# Redesigning a minibinder against an MqsA-family antitoxin

The target is a type II toxin-antitoxin system antitoxin, an MqsA family protein from Pseudomonas.

Target sequence: MSSVEKCPCCGAKEAWTKFSEETQEFGPTSSHFSVDDLSGGRCLKCGEELFSPESNKKIVTAINDANRKKNADFVKNVRKNKIGITQGEAVKYLSGGGHNAFSRYENAEVSIPKPLLILMHVLDKEPHLYEEIKKMRVRA

Starting binder: QEKKFFLTKESSIRLMEKFIKKAKEPDAEKARKLIEKIKKMDDLEFYKFQEKHSFQSFLHKIIKVLN

Computed backbone of the complex, before any changes:
């Protein structure tokens, strides 16, 4: 008689199945993305799923990557099409940092700091505020 | 030794709701607060959150009570 695991969620015997090499879809309805090669267990009785630790790490990485890419595309659109400024001007008046900082954000090489991302969301809605920001002449 | 249980956000909430019906008040209140905390998380926050030892420890307690 083989050892049969109980479902950890509902306790049903002989209902716990393992899966591997599964693809699942993540993200909001407007921006779904897939994660491949997922493994874990699923209950035939209650339908609850568990992911392996390796799969949970894959999911975290994939969501993090998807968010970084989405934010990169967003800030590029605001800079280029809503405000109409160069990456150099965006560094000078918005982000600070090295001369290539905004290029790295827009290429999804690094995560955009939350304060900058919030500022870009404000400028997306109110692009004329960029001129007010320039007038402030904020120096670090 | 102890397996970690990595659930979806929805599965975690459903499990805790079942636990609340059976649990004594200190644990039931902890579960209610945790549900409210989890509902405010996006997916990235949740998948990272459930890796924490404190969450896994409580989840094991919940599973033991329900089974």

Every structure and verdict below is computed, a model's view of the interface and not a lab result.

1. Round 1 puts three mutations on the starting design, the first parent: Ser11His, Tyr47Gln and Lys48Ile. This variant should bind the target far less tightly than the parent, according to the prediction, and the parent stays. In the parent, Ser11 on the binder's first helix hydrogen-bonds to target Glu48. On the third helix, Tyr47 packs against target Phe26, Phe51, Ile59 and Ile63, its backbone hydrogen-bonds to Asn56, and Lys48 lies against Val60. The model finds no placement it trusts for the variant, so the new contacts are unknown. Glutamine is a likely problem, being polar and non-aromatic where the target is mostly greasy.

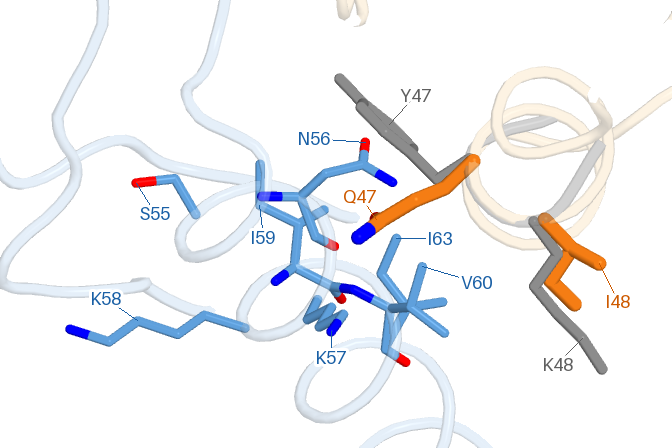
Tyr47Gln and Lys48Ile beside target Asn56, Ile59, Val60 and Ile63, with the old side chains gray, the new ones orange and the target's residues blue. Dashes in these pictures mark polar contacts in a single prediction; the text counts only contacts that most of the models share.

2. Round 2 carries Lys3Arg, Leu7Tyr and Thr8Leu, all in the binder's N-terminal loop. For this variant, the modelled association with the target is strongly disfavored relative to the parent, which remains the starting design. There, Lys3 forms a salt bridge with target Glu5, Leu7 packs on Leu50, and Thr8 only grazes Glu49 and Phe51. The variant's pose is too uncertain to read. Arginine keeps the positive charge, so the bulkier, more polar tyrosine against Leu50 may be the greater disturbance, though the three changes can't be separated.

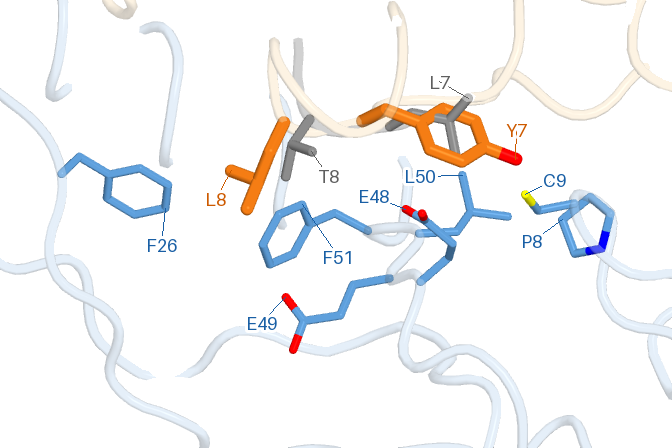
Leu7Tyr and Thr8Leu near target Glu49, Leu50 and Phe51.

3. Round 3 pairs Phe6Trp in the N-terminal loop with Leu44Met on the third helix. If these go ahead, the parent is predicted to be much the better binder, so it is kept. Phe6 packs on target Phe51, Ser52, Pro53 and Asn56, while its backbone hydrogen-bonds with the backbone of Phe51. Leu44 sits on Val60, Ile63 and Asn64. With both mutations in place, the model no longer settles on a docked arrangement. Tryptophan is still aromatic but larger than phenylalanine, and may be too big for this site; the part played by methionine is unclear.

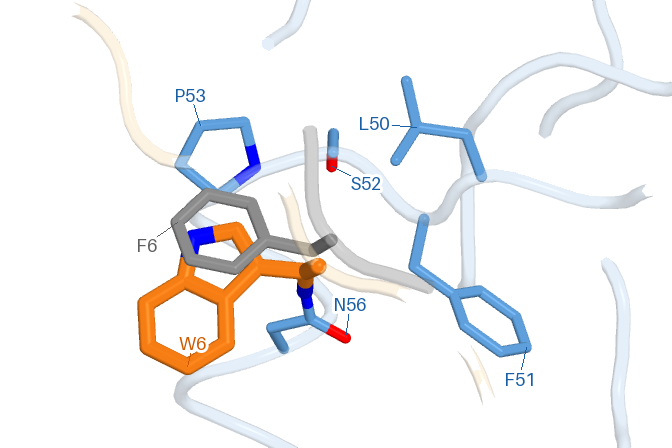
Phe6Trp beside target Phe51, Ser52, Pro53 and Asn56.

4. Round 4 combines Phe6Tyr, Glu51Lys, Leu66Phe and Asn67Tyr. Next to the parent, this variant binds the target much worse in the prediction, and the starting design carries on. Glu51, on the third helix, hydrogen-bonds to target Asn56. Near the C-terminus, Leu66 lightly touches Cys9, and the side chain of Asn67 hydrogen-bonds to the backbone of Gly11. The complex loses its confident pose, so none of these contacts can be traced into the variant. Glu51Lys reverses a charge and Asn67Tyr replaces a compact polar group with a large ring; either could hurt, and Phe6Tyr can't be judged in such company.

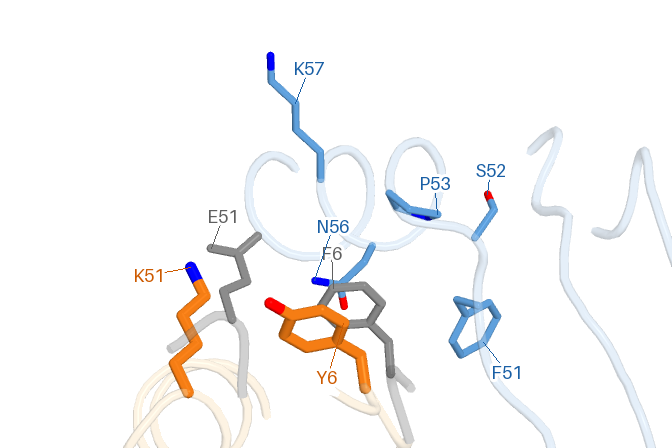
Phe6Tyr and Glu51Lys near target Phe51, Pro53, Asn56 and Lys57.

5. Round 5 joins Leu15Met on the first helix to Tyr47Phe on the third. The predicted effect on binding is favorable, and this variant becomes the parent. Residue 15 packs on target Cys9 as either leucine or methionine. Phe47 keeps the packing on Phe26, Phe51 and Ile59 and the backbone hydrogen bond to Asn56, but gives up contact with Ile63. Removing the tyrosine hydroxyl probably suits this greasy pocket, though Leu15Met may share the credit.

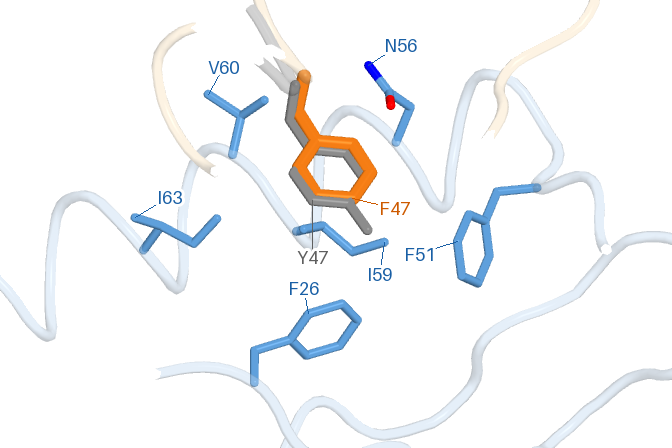
Tyr47Phe beside target Phe26, Phe51, Asn56, Ile59 and Ile63.

6. Round 6 brings Lys3Leu, Phe47Lys and Glu51Gln. This form of the binder is predicted to grip the target far less tightly, and the round 5 design stays as the parent. Lys3 has no steady target contact in this parent, so there is little there to lose. Phe47 fills the pocket formed by target Phe26, Phe51 and Ile59, and Glu51 hydrogen-bonds to Asn56. The model can't place the variant reliably. The likeliest culprit is Phe47Lys, which brings a positive charge to a hydrophobic site.

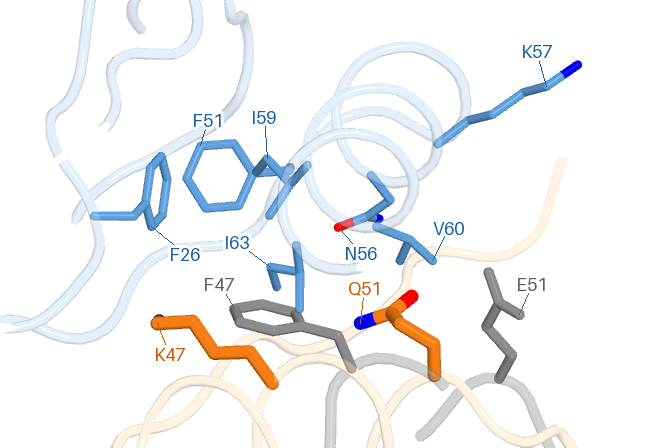
Phe47Lys and Glu51Gln near target Phe26, Phe51, Asn56 and Ile59.

7. Round 7 has Thr8Leu, Arg14Glu and Leu44Tyr. This variant should bind the target far less tightly than the parent, by the model's estimate, and isn't carried forward. Arg14, on the first helix, packs on target Glu48 and forms a salt bridge with it. Leu44 covers Val60, Ile63 and Asn64, and Thr8 makes only slight contact with Glu49 and Phe51. No dependable interface is left to compare. Arg14Glu would set a negative charge near Glu48, turning attraction into repulsion, which probably contributes.

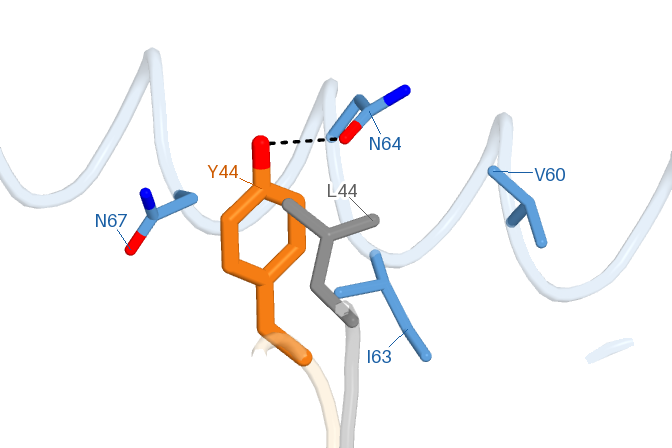
Leu44Tyr beside target Val60, Ile63, Asn64 and Asn67.

8. Round 8 makes Lys3Arg and Met15Leu, the second returning residue 15 to its original leucine. For this pair, the predicted association is disfavored relative to the parent, a plain loss but not a collapse, and the parent stands. Leu15 still packs on target Cys9. Arg3 just reaches Val4, where Lys3 had no steady contact. Elsewhere, Ser11 no longer packs on Glu48. These differences are small and don't clearly explain the drop.

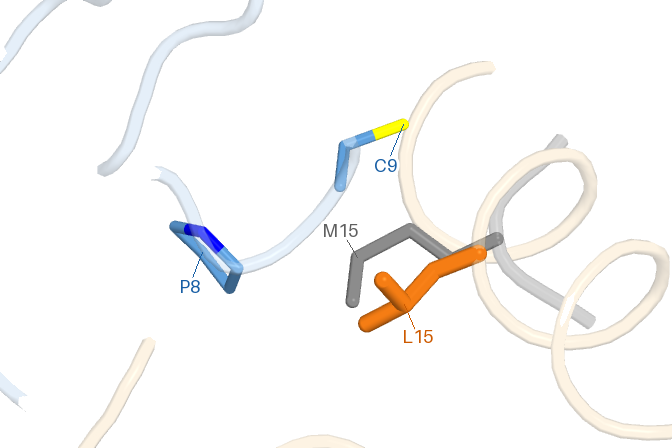
Met15Leu near target Pro8 and Cys9.

9. Round 9 puts Met15Phe on the first helix and Phe47Leu on the third. If this goes ahead, the parent is predicted to be the better binder by a wide margin, and it holds its place. Met15 rests on target Cys9. Phe47 packs on Phe26, Phe51 and Ile59, with its backbone hydrogen-bonded to Asn56. The variant has no trustworthy pose. Leucine is hydrophobic but lacks the flat ring of phenylalanine, which suggests that grease alone may not satisfy this pocket; the bulk added at residue 15 is an equally open suspect.

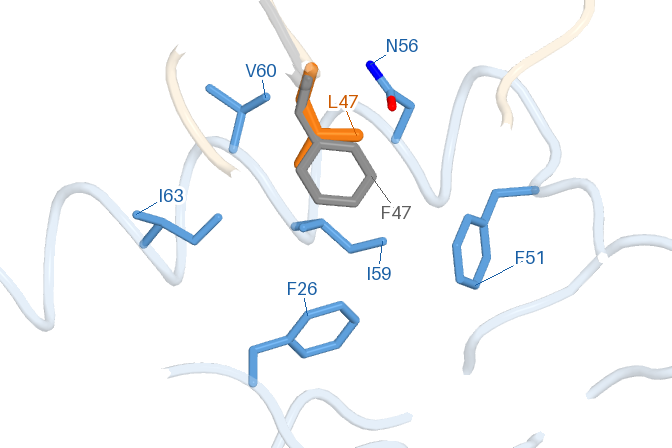
Phe47Leu beside target Phe26, Phe51, Asn56 and Ile59.

10. Round 10 changes four neighbors in the N-terminal loop: Glu2Pro, Phe6Tyr, Leu7Met and Thr8Ile. Next to the parent, the variant is predicted to bind the target better, and it takes over as parent. Tyr6 keeps the backbone pairing with target Phe51 and the packing on Phe51, Pro53 and Asn56, and adds contact with Ser52. Met7 still lies on Leu50, Ile8 lightly touches Phe51, and residue 2 has no steady contact before or after. Some packing disappears elsewhere: Phe5 on Pro8, Ser11 on Glu48 and Phe47 on Phe51. Tyrosine's mix of ring and hydroxyl may suit a site that is part greasy, part polar, but the four mutations share the gain.

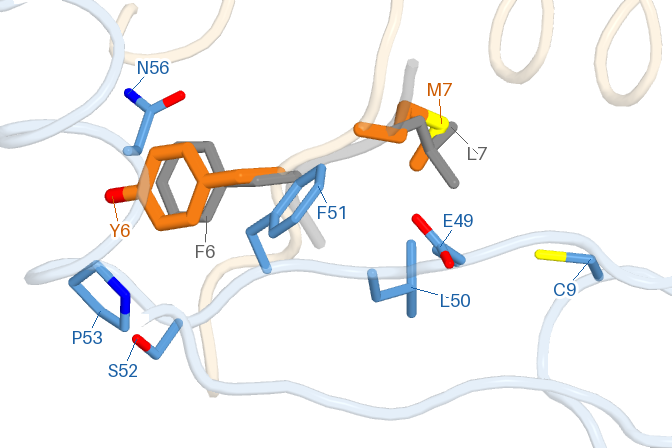
Phe6Tyr and Leu7Met near target Leu50, Phe51, Ser52, Pro53 and Asn56.

11. Round 11 tests Arg14Glu together with Phe47Met. The predicted effect on binding is strongly unfavorable, and the round 10 design remains the parent. Arg14 holds its salt bridge with target Glu48, while Phe47 packs on Ile59 and Ile63 and its backbone hydrogen-bonds to Asn56. Again the model loses confidence in how the two proteins dock. The charge reversal facing Glu48 is a sound reason to expect trouble, but Phe47Met also removes an aromatic ring, and the round can't tell them apart.

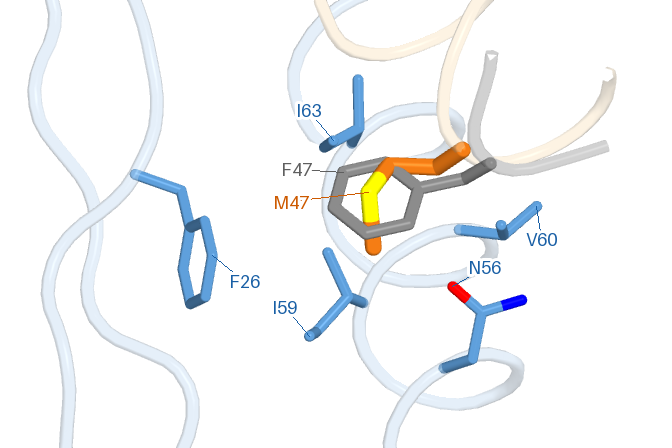
Phe47Met beside target Phe26, Asn56, Ile59 and Ile63.

12. Round 12 makes Ser11Ala and Leu44Ile. This form of the binder is predicted to grip the target less tightly, and the parent is retained. Ala11 loses the hydrogen bond to target Glu48 and merely brushes it. Ile44 keeps Ile63 and Asn64 but drops Val60. There are gains as well: Phe5 packs on Pro8, Asp43 on Ile63 and Phe47 on Val60. They evidently don't compensate in the model, perhaps because isoleucine's different shape fits the helix surface less well.

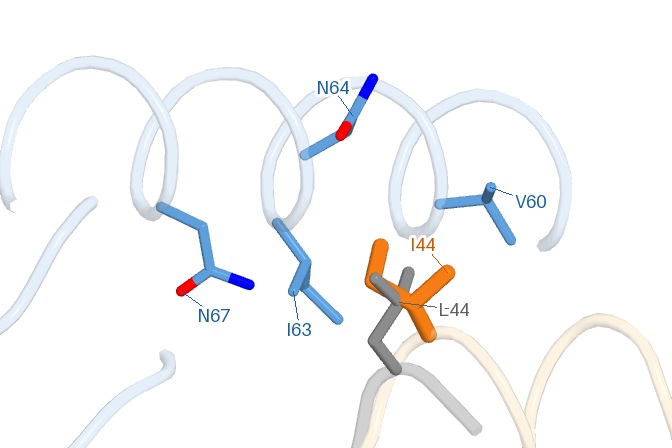
Leu44Ile near target Val60, Ile63 and Asn64.

13. Round 13 sets Tyr6Phe beside Leu44Gln. This variant should bind the target far less tightly than the parent, the prediction says, so the parent is unchanged. Here the contacts can be read. Phe6 keeps its backbone pairing with target Phe51 and its packing on Phe51, Pro53 and Asn56, losing only Ser52. Gln44 still packs on Ile63 and gains hydrogen bonds to Asn64 and Asn67, but leaves Val60. A polar side chain in place of leucine probably costs more hydrophobic cover than the new hydrogen bonds repay.

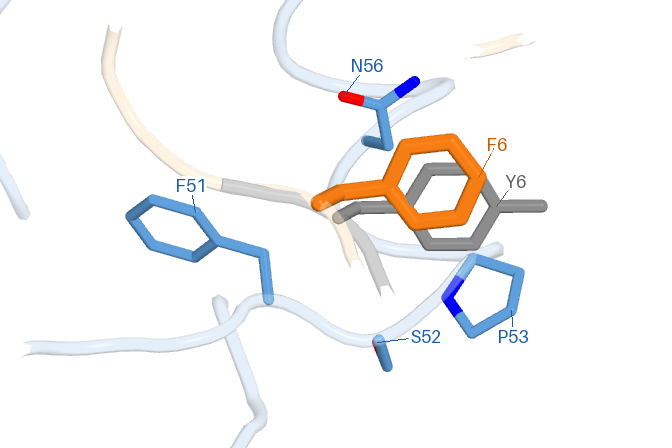
Tyr6Phe beside target Phe51, Ser52, Pro53 and Asn56.

14. Round 14 carries Tyr6Met, Ser11Asp, Arg14Lys and Phe47Thr. For this variant, the modelled association is heavily disfavored relative to the parent, which stays. Two aromatic anchors go at once: Tyr6, on target Phe51, Ser52, Pro53 and Asn56, and Phe47, on Ile59 and Ile63. Ser11 and Arg14 both engage Glu48, by a hydrogen bond and a salt bridge. No confident docking survives. Losing both rings is a plausible cause, but Ser11Asp also brings a negative charge toward Glu48, and the blame can't be divided.

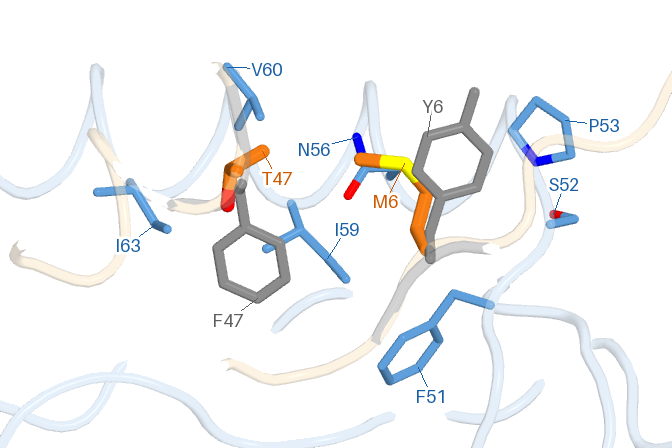
Tyr6Met and Phe47Thr near target Phe51, Pro53, Asn56, Ile59 and Ile63.

15. Round 15 introduces Met7Arg and Ser11Lys. If they go ahead, the parent is predicted to be far the better binder, and it keeps its role. Met7 packs on target Leu50, and Ser11 hydrogen-bonds to Glu48. The variant's interface can't be resolved with confidence. Lysine's charge is at least opposite to that of Glu48, so the more likely fault is Met7Arg, which sets a charged group against a hydrophobic leucine.

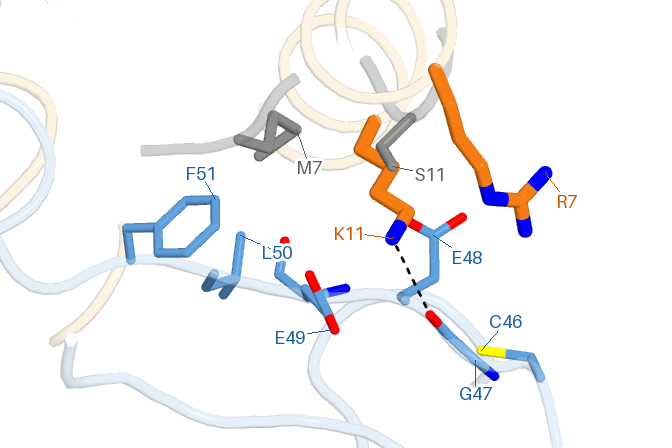
Met7Arg and Ser11Lys beside target Glu48, Glu49 and Leu50.

16. Round 16 pairs Lys3Glu in the N-terminal loop with Ile63Phe on the last helix. Next to the parent, this variant binds the target better in the prediction, and it becomes the new parent. Lys3 lies close to target Lys18, a like charge; Glu3 instead hydrogen-bonds to target Ser3. Phe63 packs on Pro8, as Ile63 did, and Asn67 now packs there too, while Gln50 loses its hydrogen bond to Asn56. Relief of the charge repulsion probably helps, though the larger side chain at 63 may matter as much.

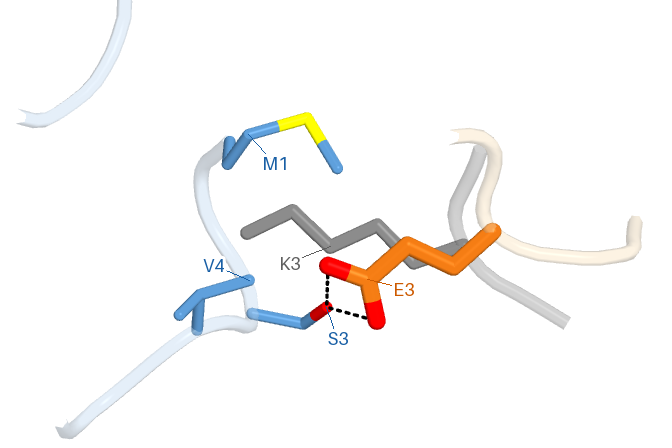
Lys3Glu near target Met1, Ser3 and Val4.

17. Round 17 combines Ser11Ala, Met15Leu and Lys24Pro. The predicted effect on binding is favorable, and the variant becomes the parent. Ala11 gives up the hydrogen bond to target Glu48, leaving a glancing touch, and Leu15 packs on Cys9 just as Met15 did. Residue 24, in a loop, has no steady target contact in either form. Phe63 gains Leu50, but Glu3 loses Ser3 and Asn67 loses its bond to the Gly11 backbone. The contacts don't account for the improvement; rigid proline may steady the binder's own loop. Ser11Ala and Met15Leu each appeared in a weaker variant earlier, so their value seems to depend on what accompanies them.

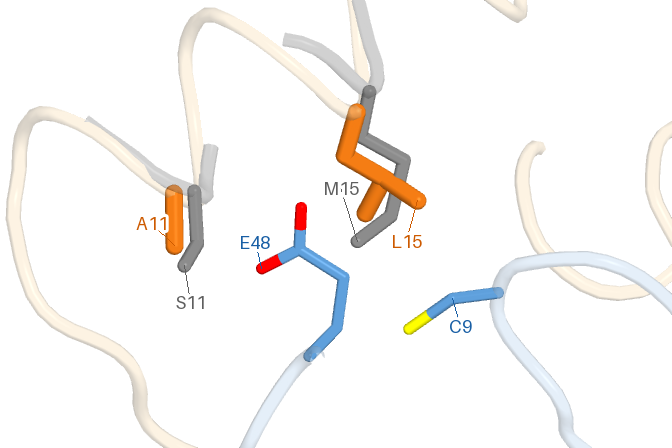
Ser11Ala and Met15Leu beside target Cys9 and Glu48.

18. Round 18 makes Lys48Arg on the third helix and Phe63Ile on the last. This form of the binder is predicted to grip the target less tightly, and the parent is kept. Arg48 packs on target Val60 as Lys48 did. Ile63 still reaches Pro8 but loses Leu50. The smaller, non-aromatic side chain probably covers less of the hydrophobic surface, though Lys48Arg hasn't been ruled out as a contributor.

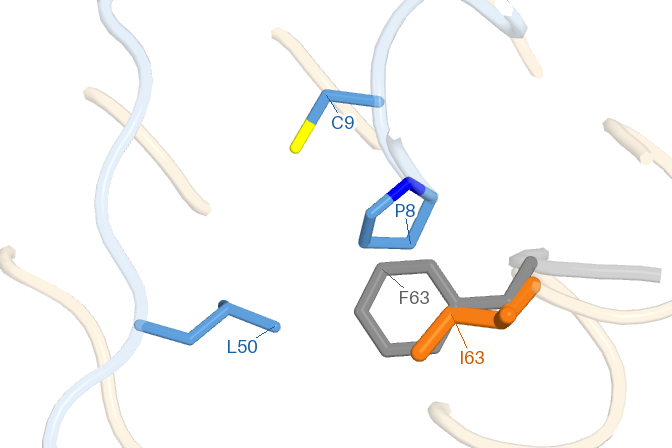
Phe63Ile near target Pro8, Cys9 and Leu50.

The best design overall is the one from round 17, predicted to bind far better than the starting binder.

Final binder: QPEKFYMIKEASIRLMEKFIKKAPEPDAEKARKLIEKIKKMDDLEFFKFQEKHSFQSFLHKIFKVLN

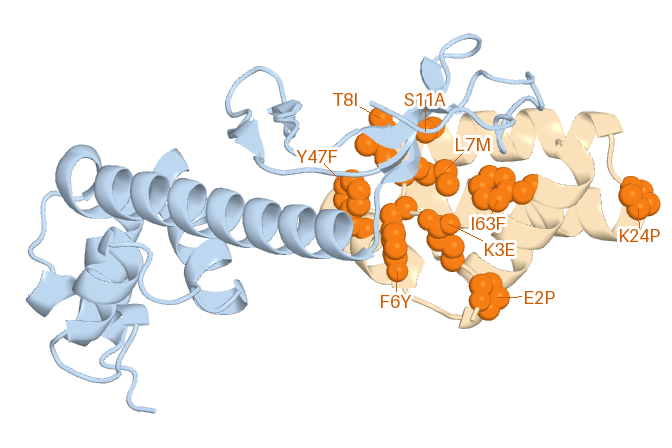
The whole final complex, with the target pale blue, the binder pale orange and the side chains that differ from the start shown as orange spheres.

What does this target want from a binder? Mostly, the predictions favor hydrophobic side chains in the right shapes, framed by a few well-placed polar ones. Binder residue 47 should be aromatic, with phenylalanine preferred: the variants with glutamine, lysine, leucine, methionine or threonine there all fare far worse, though always alongside other mutations. Residue 6 should be phenylalanine or tyrosine, to cover target Phe51, Pro53 and Asn56; tryptophan and methionine appear only in failures. Leucine is the safest choice at 44, against Ile63 and Asn64, since every replacement tried there belongs to a weaker variant.

Around target Pro8, Cys9 and Leu50, the predictions favor phenylalanine at 63, leucine or methionine at 15, and an unbranched methionine or a leucine at 7. Arg14 should stay to pair with target Glu48, and Glu51 to hydrogen-bond with Asn56. Residue 11 is best kept small, as serine or alanine. Glutamate at 3 looks better than lysine near target Lys18, but that rests on a paired change.

The things to avoid are charge in the hydrophobic pockets, negative charge facing Glu48, and oversized groups at tight sites. Because every round changed at least two residues, these remain working rules, each worth testing alone.